Researcher: The target is a coiled coil domain-containing protein from Cyanophyceae: MANKPETKQAYEAKIKAQIDKLNAQIDEMKAKAKQAKADAAINYHKKIEELSTKRDAVKTKFQELQNSSEQAWGDVKVGFEKAWNDLHNAFDSAVSKFK

The starting nanobody, numbered sequentially, is: QVQLQESGGGLVQAGDSLRLSCAASGRPISRYIVGWFRQAPGKEREFVAGINRSGGSTHYADFVKGRFTISRDNVKNTVYLQMNSLKPEDTAVYYCAANIALVISSDESEYDYWGQGTQVTVSS

Co-folded model of the target and the binder:
Amino acid sequence: MANKPETKQAYEAKIKAQIDKLNAQIDEMKAKAKQAKADAAINYHKKIEELSTKRDAVKTKFQELQNSSEQAWGDVKVGFEKAWNDLHNAFDSAVSKFK
Amino acid sequence: QVQLQESGGGLVQAGDSLRLSCAASGRPISRYIVGWFRQAPGKEREFVAGINRSGGSTHYADFVKGRFTISRDNVKNTVYLQMNSLKPEDTAVYYCAANIALVISSDESEYDYWGQGTQVTVSS
């Protein structure tokens, strides 16, 4: 299978789909937090807050990416990917706590 | 763009073990989730195993039943599939694939970067 070429539109569609999946995962985590005992619930809410903060930062950078020109999006993408990496680390940490 | 190359396939007998390697170049593999897929003759490609960026989360297809282990070594820029207790039905071309994503997916359409595949043949 050949590697897919990366256009701005394809990249944006992929990121939007991943953010939608993340929102669903956060909703599941919130439901688990509501069912957890008090001590565990505090840790769950802390991880959910951290994750939601990183998601919001990604959304802001994503809007900048969406608004960039075809000529400039490569540079804007570099900054977006830093926010994306932070989100990924927060997601991995949250998943480990909800196992 | 990350480039992927599988190795470690071959002809083995039922019950044997093989370790497949997926070596990355061009970009650090640590930026990607990685999945292993396989395609047997006349069949659709199917998900085998996936691993998140850190290696702390993995997912396996039901047919694996504890026989395979996916792992990653981000320093060596490589992902592995340890296959134990191989059966003739495991005969396939095995592909590694990478994705810039948060969640491990069994859907091959979500993976942007693919290796060329390595043949695994298990004789009875």

Modeller: All structures and binding effects here are computed predictions, not laboratory measurements.

Researcher: With tryptophan in place of Asp112 in the binder's CDR3, is it predicted to become less sticky?

Modeller: No, stickier, and this becomes the reference. The starting design has no reliable docking position. Trp112 rests against the target's Lys4, Glu6, Ala10, Tyr11 and Lys14, with a backbone-to-backbone hydrogen bond to Lys4. Its broad ring probably covers nonpolar surface that aspartate cannot.

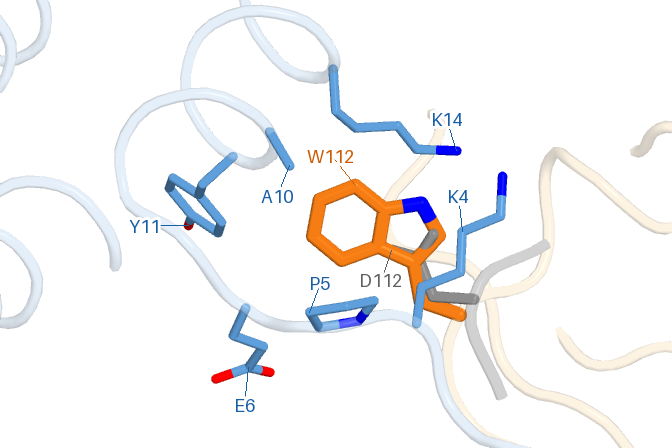
Tryptophan in place of Asp112 near Lys4, Tyr11 and Lys14, with the old side chain gray, the new one orange and target residues blue. Each close-up shows one of several predicted models, with close polar atoms joined by dashes; some don't hold up in repeat predictions, and the text doesn't count them.

Researcher: How do glutamate in place of Ser109 and aspartate in place of Trp112, both in CDR3, alter recognition?

Modeller: Predicted recognition worsens. Ser109's backbone hydrogen bond to the target's Lys4 gives way to a glancing contact. Asp112 forms a salt bridge with target Lys14, but the tryptophan's packing disappears, as does binder Glu110's bridge to that lysine.

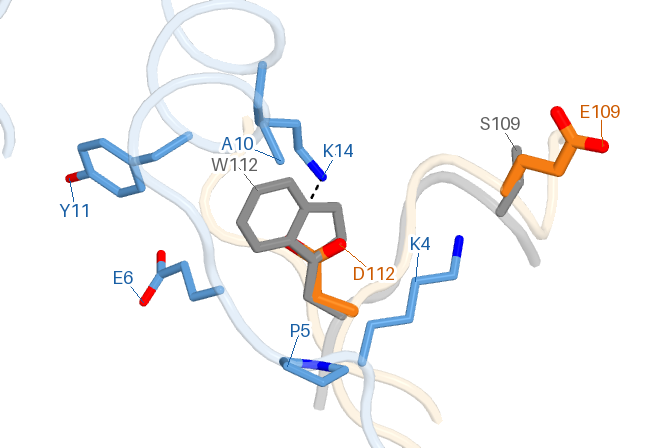
Glutamate in place of Ser109 and aspartate in place of Trp112, near Lys4, Tyr11 and Lys14.

Researcher: Do tyrosine in place of Arg27, in CDR1, and valine in place of Leu102, in CDR3, make a weaker or stronger partner?

Modeller: Weaker, the predictions suggest, with no dependable placement. In the reference, Arg27 pairs with the target's Glu81, while Leu102 nestles against its Leu22, Trp84, His88 and Phe91. Losing either charge or reach could matter.

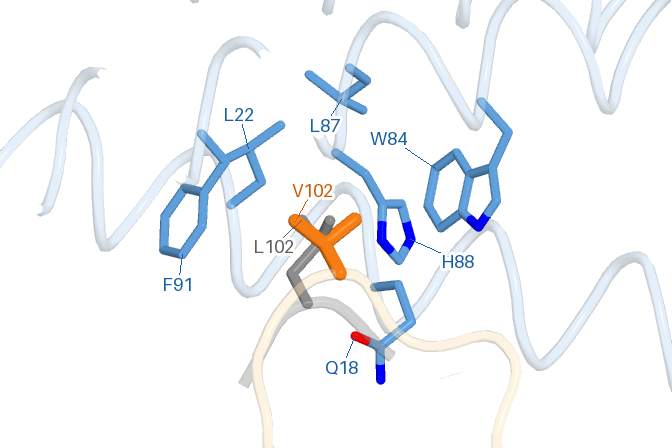
Valine in place of Leu102, near Leu22, Trp84, His88 and Phe91.

Researcher: Would tyrosine in place of Leu102, with histidine in place of Tyr113, also in CDR3, raise or lower binding?

Modeller: Lower it sharply, by prediction, leaving the docking uncertain. Tyrosine may be too bulky for leucine's site, and histidine may miss Tyr113's hydrogen bond to the target's Glu6.

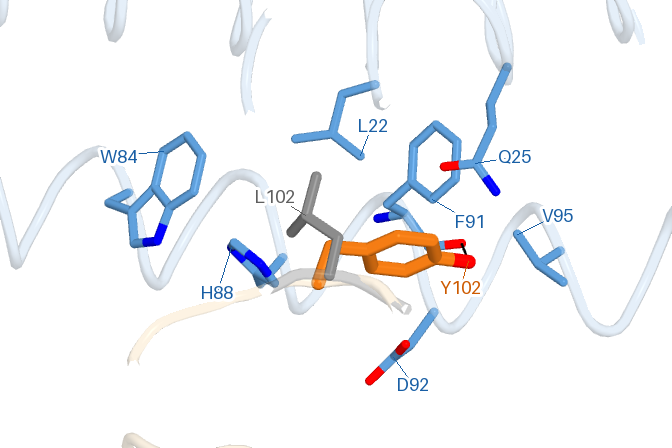
Tyrosine in place of Leu102, near Leu22, Trp84, His88 and Phe91.

Researcher: Is the binder less sticky with proline in place of Val103?

Modeller: Yes, far less in the prediction. Val103 leans on the target's Phe91, whereas the variant finds no settled position. Proline restricts the backbone and lacks an amide hydrogen, so it may distort CDR3.

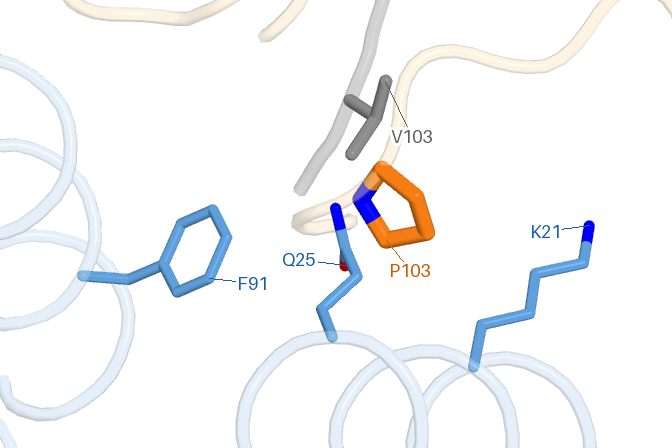
Proline in place of Val103, near Lys21, Gln25 and Phe91.

Researcher: What does leucine in place of Tyr113 do to recognition?

Modeller: It is predicted to worsen, and the placement becomes unreliable. Leucine's side chain cannot make tyrosine's hydrogen bond to the target's Glu6, which may contribute.

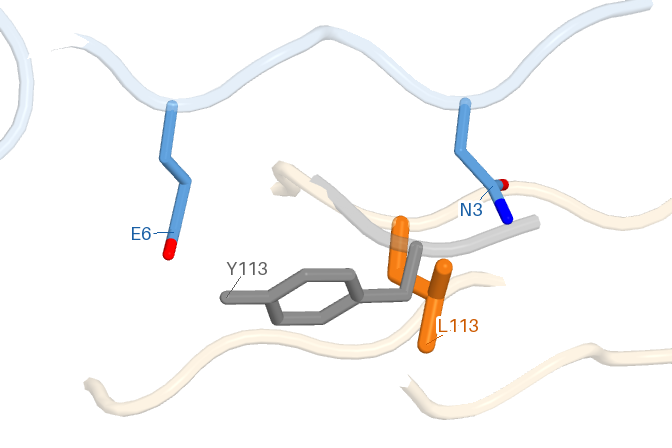
Leucine in place of Tyr113, near Asn3 and Glu6.

Researcher: Is the partner weaker or stronger with valine in place of Leu102 alone?

Modeller: Much weaker, as modelled, with no trustworthy docking. Shorter and branched nearer the backbone, valine probably cannot fill the space among the target's Leu22, Trp84 and Phe91. The contacts don't explain why it fares less badly alongside Tyr27.

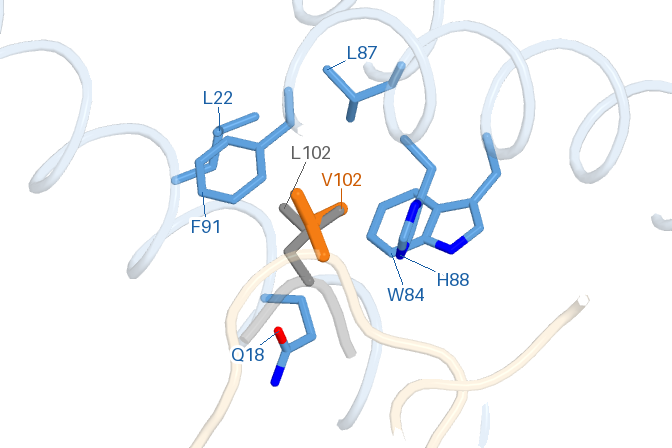
Valine in place of Leu102, near Gln18, Leu22, Trp84 and Phe91.

Researcher: Would valine in place of Ile100, with aspartate in place of Leu102, raise or lower binding?

Modeller: A steep fall is predicted, with no clear binding position. Ile100, in CDR3, sits against the target's Tyr11 and Lys14 and makes a backbone hydrogen bond to Trp84. Valine trims that side chain, while aspartate brings charge to a largely nonpolar site. Either could hurt.

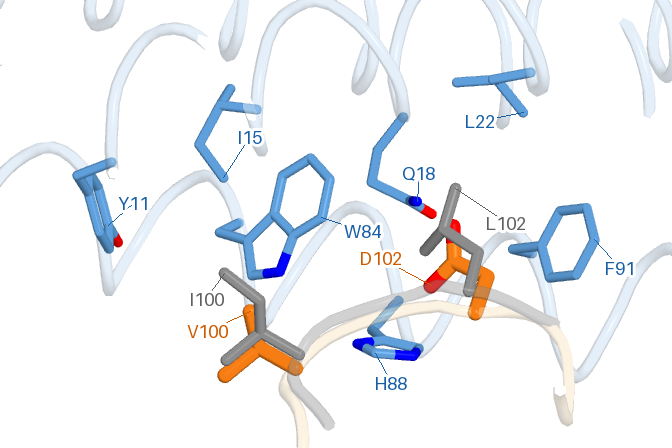
Valine in place of Ile100 and aspartate in place of Leu102, overlaid on the reference pose near Tyr11, Leu22 and Trp84.

Researcher: With tyrosine in place of Gly56, in CDR2, and valine in place of Tyr113, is the binder less sticky?

Modeller: No, about equally sticky in the prediction, so the reference stays. Gly56 has no lasting contact, but Tyr56 meets the target's Ser96. Val113 gives up the bond to target Glu6 and just grazes Asn3. A gain may offset a loss; either way, that bond seems not to be indispensable.

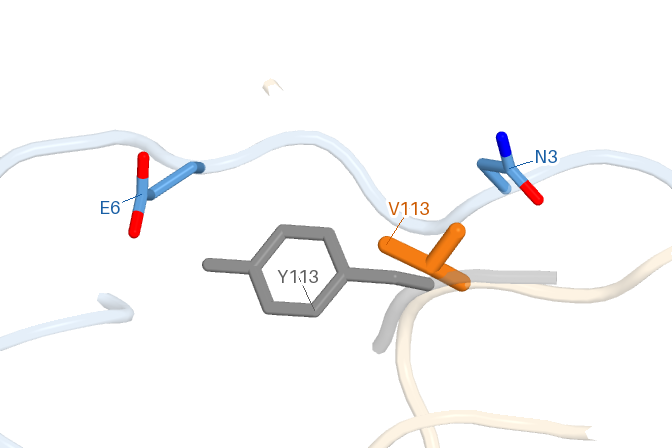
Valine in place of Tyr113, near Asn3 and Glu6.

Researcher: How do isoleucine in place of Ser109 and lysine in place of Glu110 alter recognition?

Modeller: Predicted recognition worsens greatly, and the docking is unresolved. Glu110, in CDR3, forms salt bridges with the target's Lys14 and Lys21, which would probably repel a lysine. Isoleucine may also disturb Ser109's bond to target Lys4.

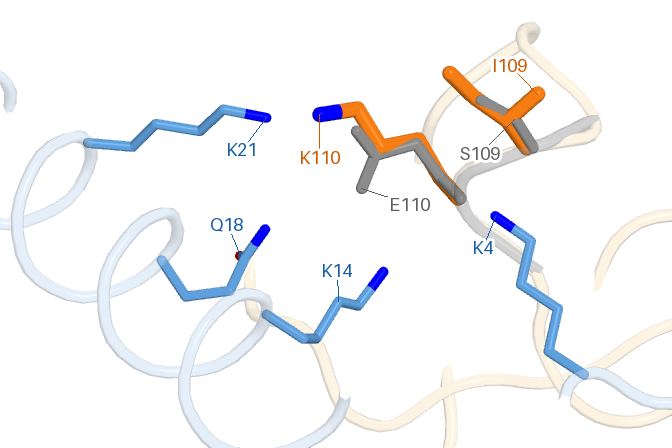
Isoleucine in place of Ser109 and lysine in place of Glu110, overlaid on the reference pose near Lys4, Lys14 and Lys21.

Researcher: Do arginine in place of Ile100 and lysine in place of Leu102 make a weaker or stronger partner?

Modeller: Far weaker, by prediction, without a convincing placement. Both swap nonpolar packing for positive charge, probably costly to bury against the target's Tyr11, Leu22 and Trp84.

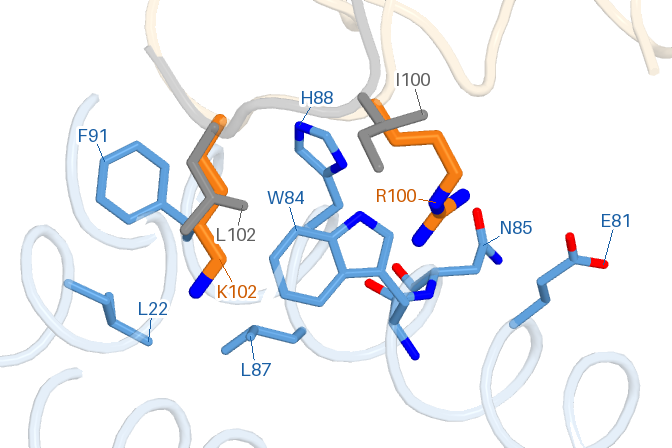
Arginine in place of Ile100 and lysine in place of Leu102, overlaid on the reference pose near Leu22, Trp84 and Phe91.

Researcher: Would asparagine in place of Ser54, in CDR2, with alanine in place of Val103, raise or lower binding?

Modeller: Raise it, the predictions say, and both substitutions join the reference. Asn54 brushes the target's Asp92 just as serine does, and Ala103 keeps valine's contact with Phe91. These contacts neither explain the gain nor show which substitution supplies it.

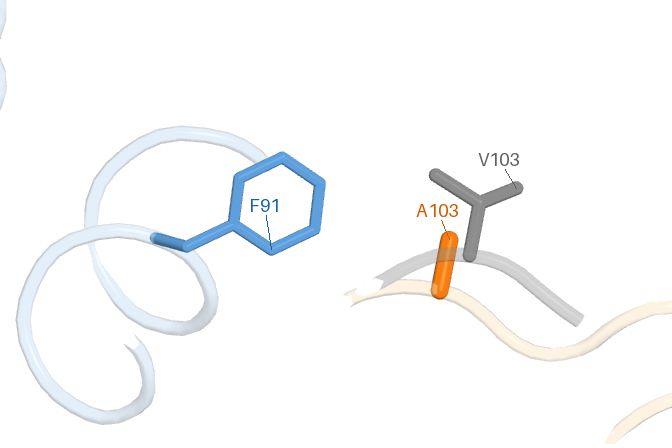
Alanine in place of Val103, beside Phe91.

Researcher: Is the binder less sticky with tryptophan in place of Ala101 and phenylalanine in place of Tyr113?

Modeller: Yes, predicted stickiness plunges and the position becomes doubtful. Ala101, in CDR3, lies against the target's Gln18 and makes a backbone hydrogen bond to His88, so tryptophan may not fit. Phenylalanine also lacks the hydroxyl for bonding to target Glu6.

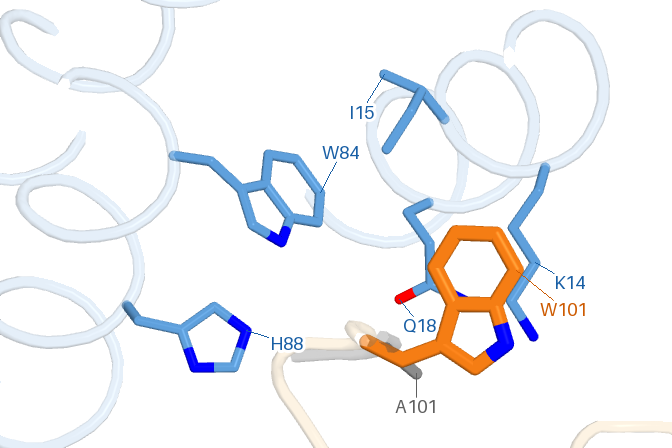
Tryptophan in place of Ala101, overlaid on the reference pose near Gln18, Trp84 and His88.

Researcher: How does recognition change with tyrosine in place of Trp112 and leucine in place of Tyr113?

Modeller: It is predicted to worsen greatly, with no dependable docking. Leu113 is already unfavorable alone in the earlier reference, and tyrosine's smaller ring may cover less of the target around Ala10 and Tyr11.

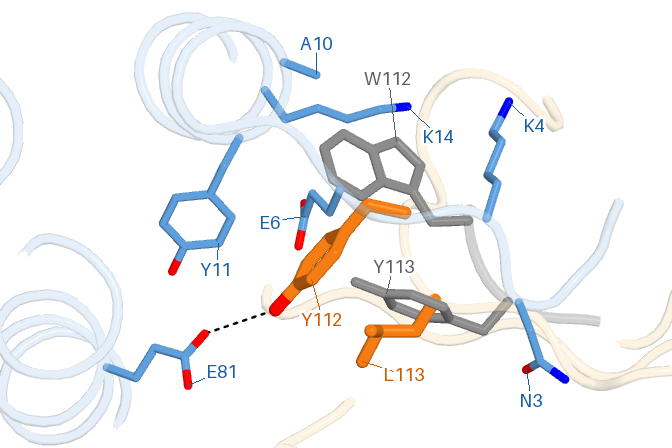
Tyrosine in place of Trp112 and leucine in place of Tyr113, near Lys4, Glu6, Tyr11 and Lys14.

Researcher: Does tyrosine in place of Glu110 make a weaker or stronger partner?

Modeller: Much weaker, as computed, and its placement is uncertain. Neutral tyrosine cannot form salt bridges with the target's Lys14 and Lys21, suggesting that negative charge matters here.

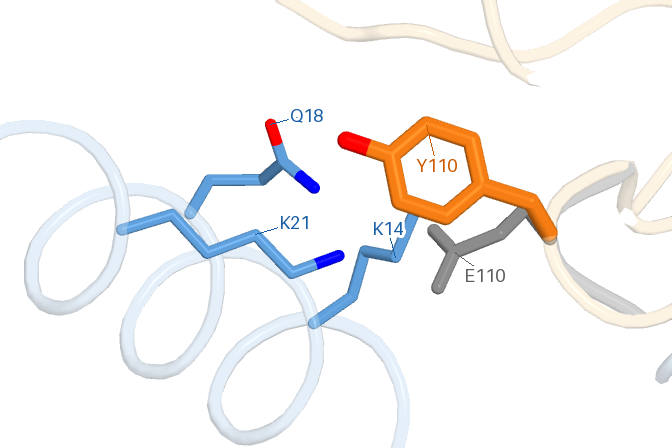
Tyrosine in place of Glu110, overlaid on the reference pose near Lys14, Gln18 and Lys21.

Researcher: Would arginine in place of Gly56, with aspartate in place of Asn99, in CDR3, raise or lower binding?

Modeller: Raise it substantially, by prediction, so both are kept. Asn99's hydrogen bond to the target's Lys14 becomes a salt bridge, while Arg56, like glycine, makes no lasting contact. Binder Gln1 and Glu110 gain hydrogen bonds to target Glu6 and Gln18 respectively, though Ala101 stops packing against Gln18, and Leu102 against Leu87. The new bridge is a plausible cause, but this step doesn't isolate it.

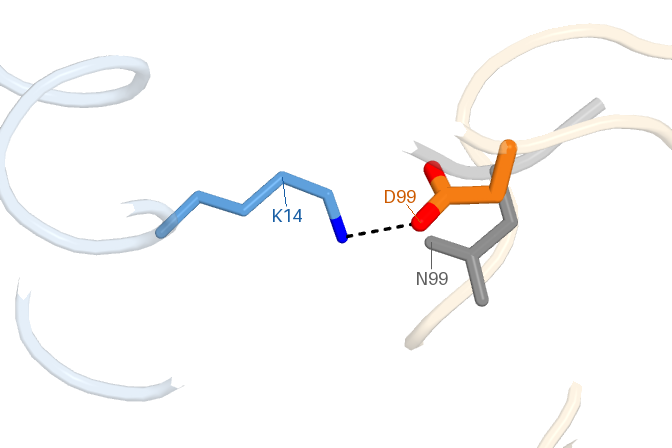
Aspartate in place of Asn99, beside Lys14.

Researcher: Which design is best overall?

Modeller: This last one, carrying Asn54, Arg56, Asp99, Ala103 and Trp112. It has a well-defined modelled interface and far better predicted binding than the start: QVQLQESGGGLVQAGDSLRLSCAASGRPISRYIVGWFRQAPGKEREFVAGINRNGRSTHYADFVKGRFTISRDNVKNTVYLQMNSLKPEDTAVYYCAADIALAISSDESEYWYWGQGTQVTVSS

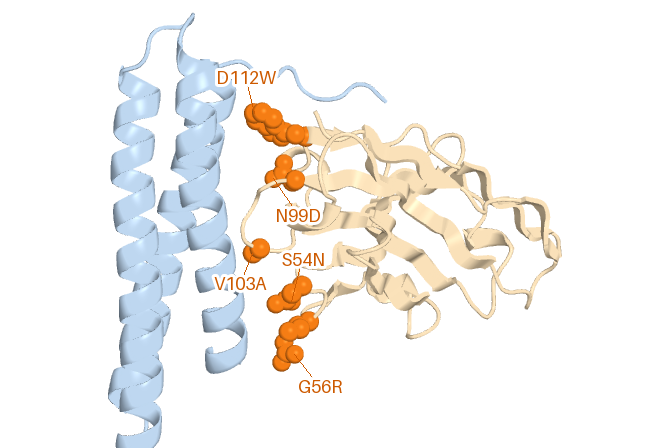
The final complex, with the target pale blue, the binder pale orange and side chains that differ from the start as orange spheres.

Researcher: What does this target want from a binder?

Modeller: The predictions favor an interface carried mainly by CDR3: tryptophan at 112 across the target's Lys4 to Lys14 region, isoleucine at 100 against Tyr11, and leucine at 102 among Leu22, Trp84 and Phe91. They favor acids at 99 and 110, facing target Lys14 and, for 110, Lys21. Small residues at 101, 103 and 109 appear suitable, though the evidence is mostly from paired substitutions. In support, the binder's Tyr113 bonds to target Glu6, Arg27 to Glu81, and Arg53 to Asn85, His88 and Asn89.

They disfavor shortening Leu102, proline at 103, leucine at 113 and losing the acid at 110, and probably also charge at 100 or 102 and bulky rings at 101 or 102.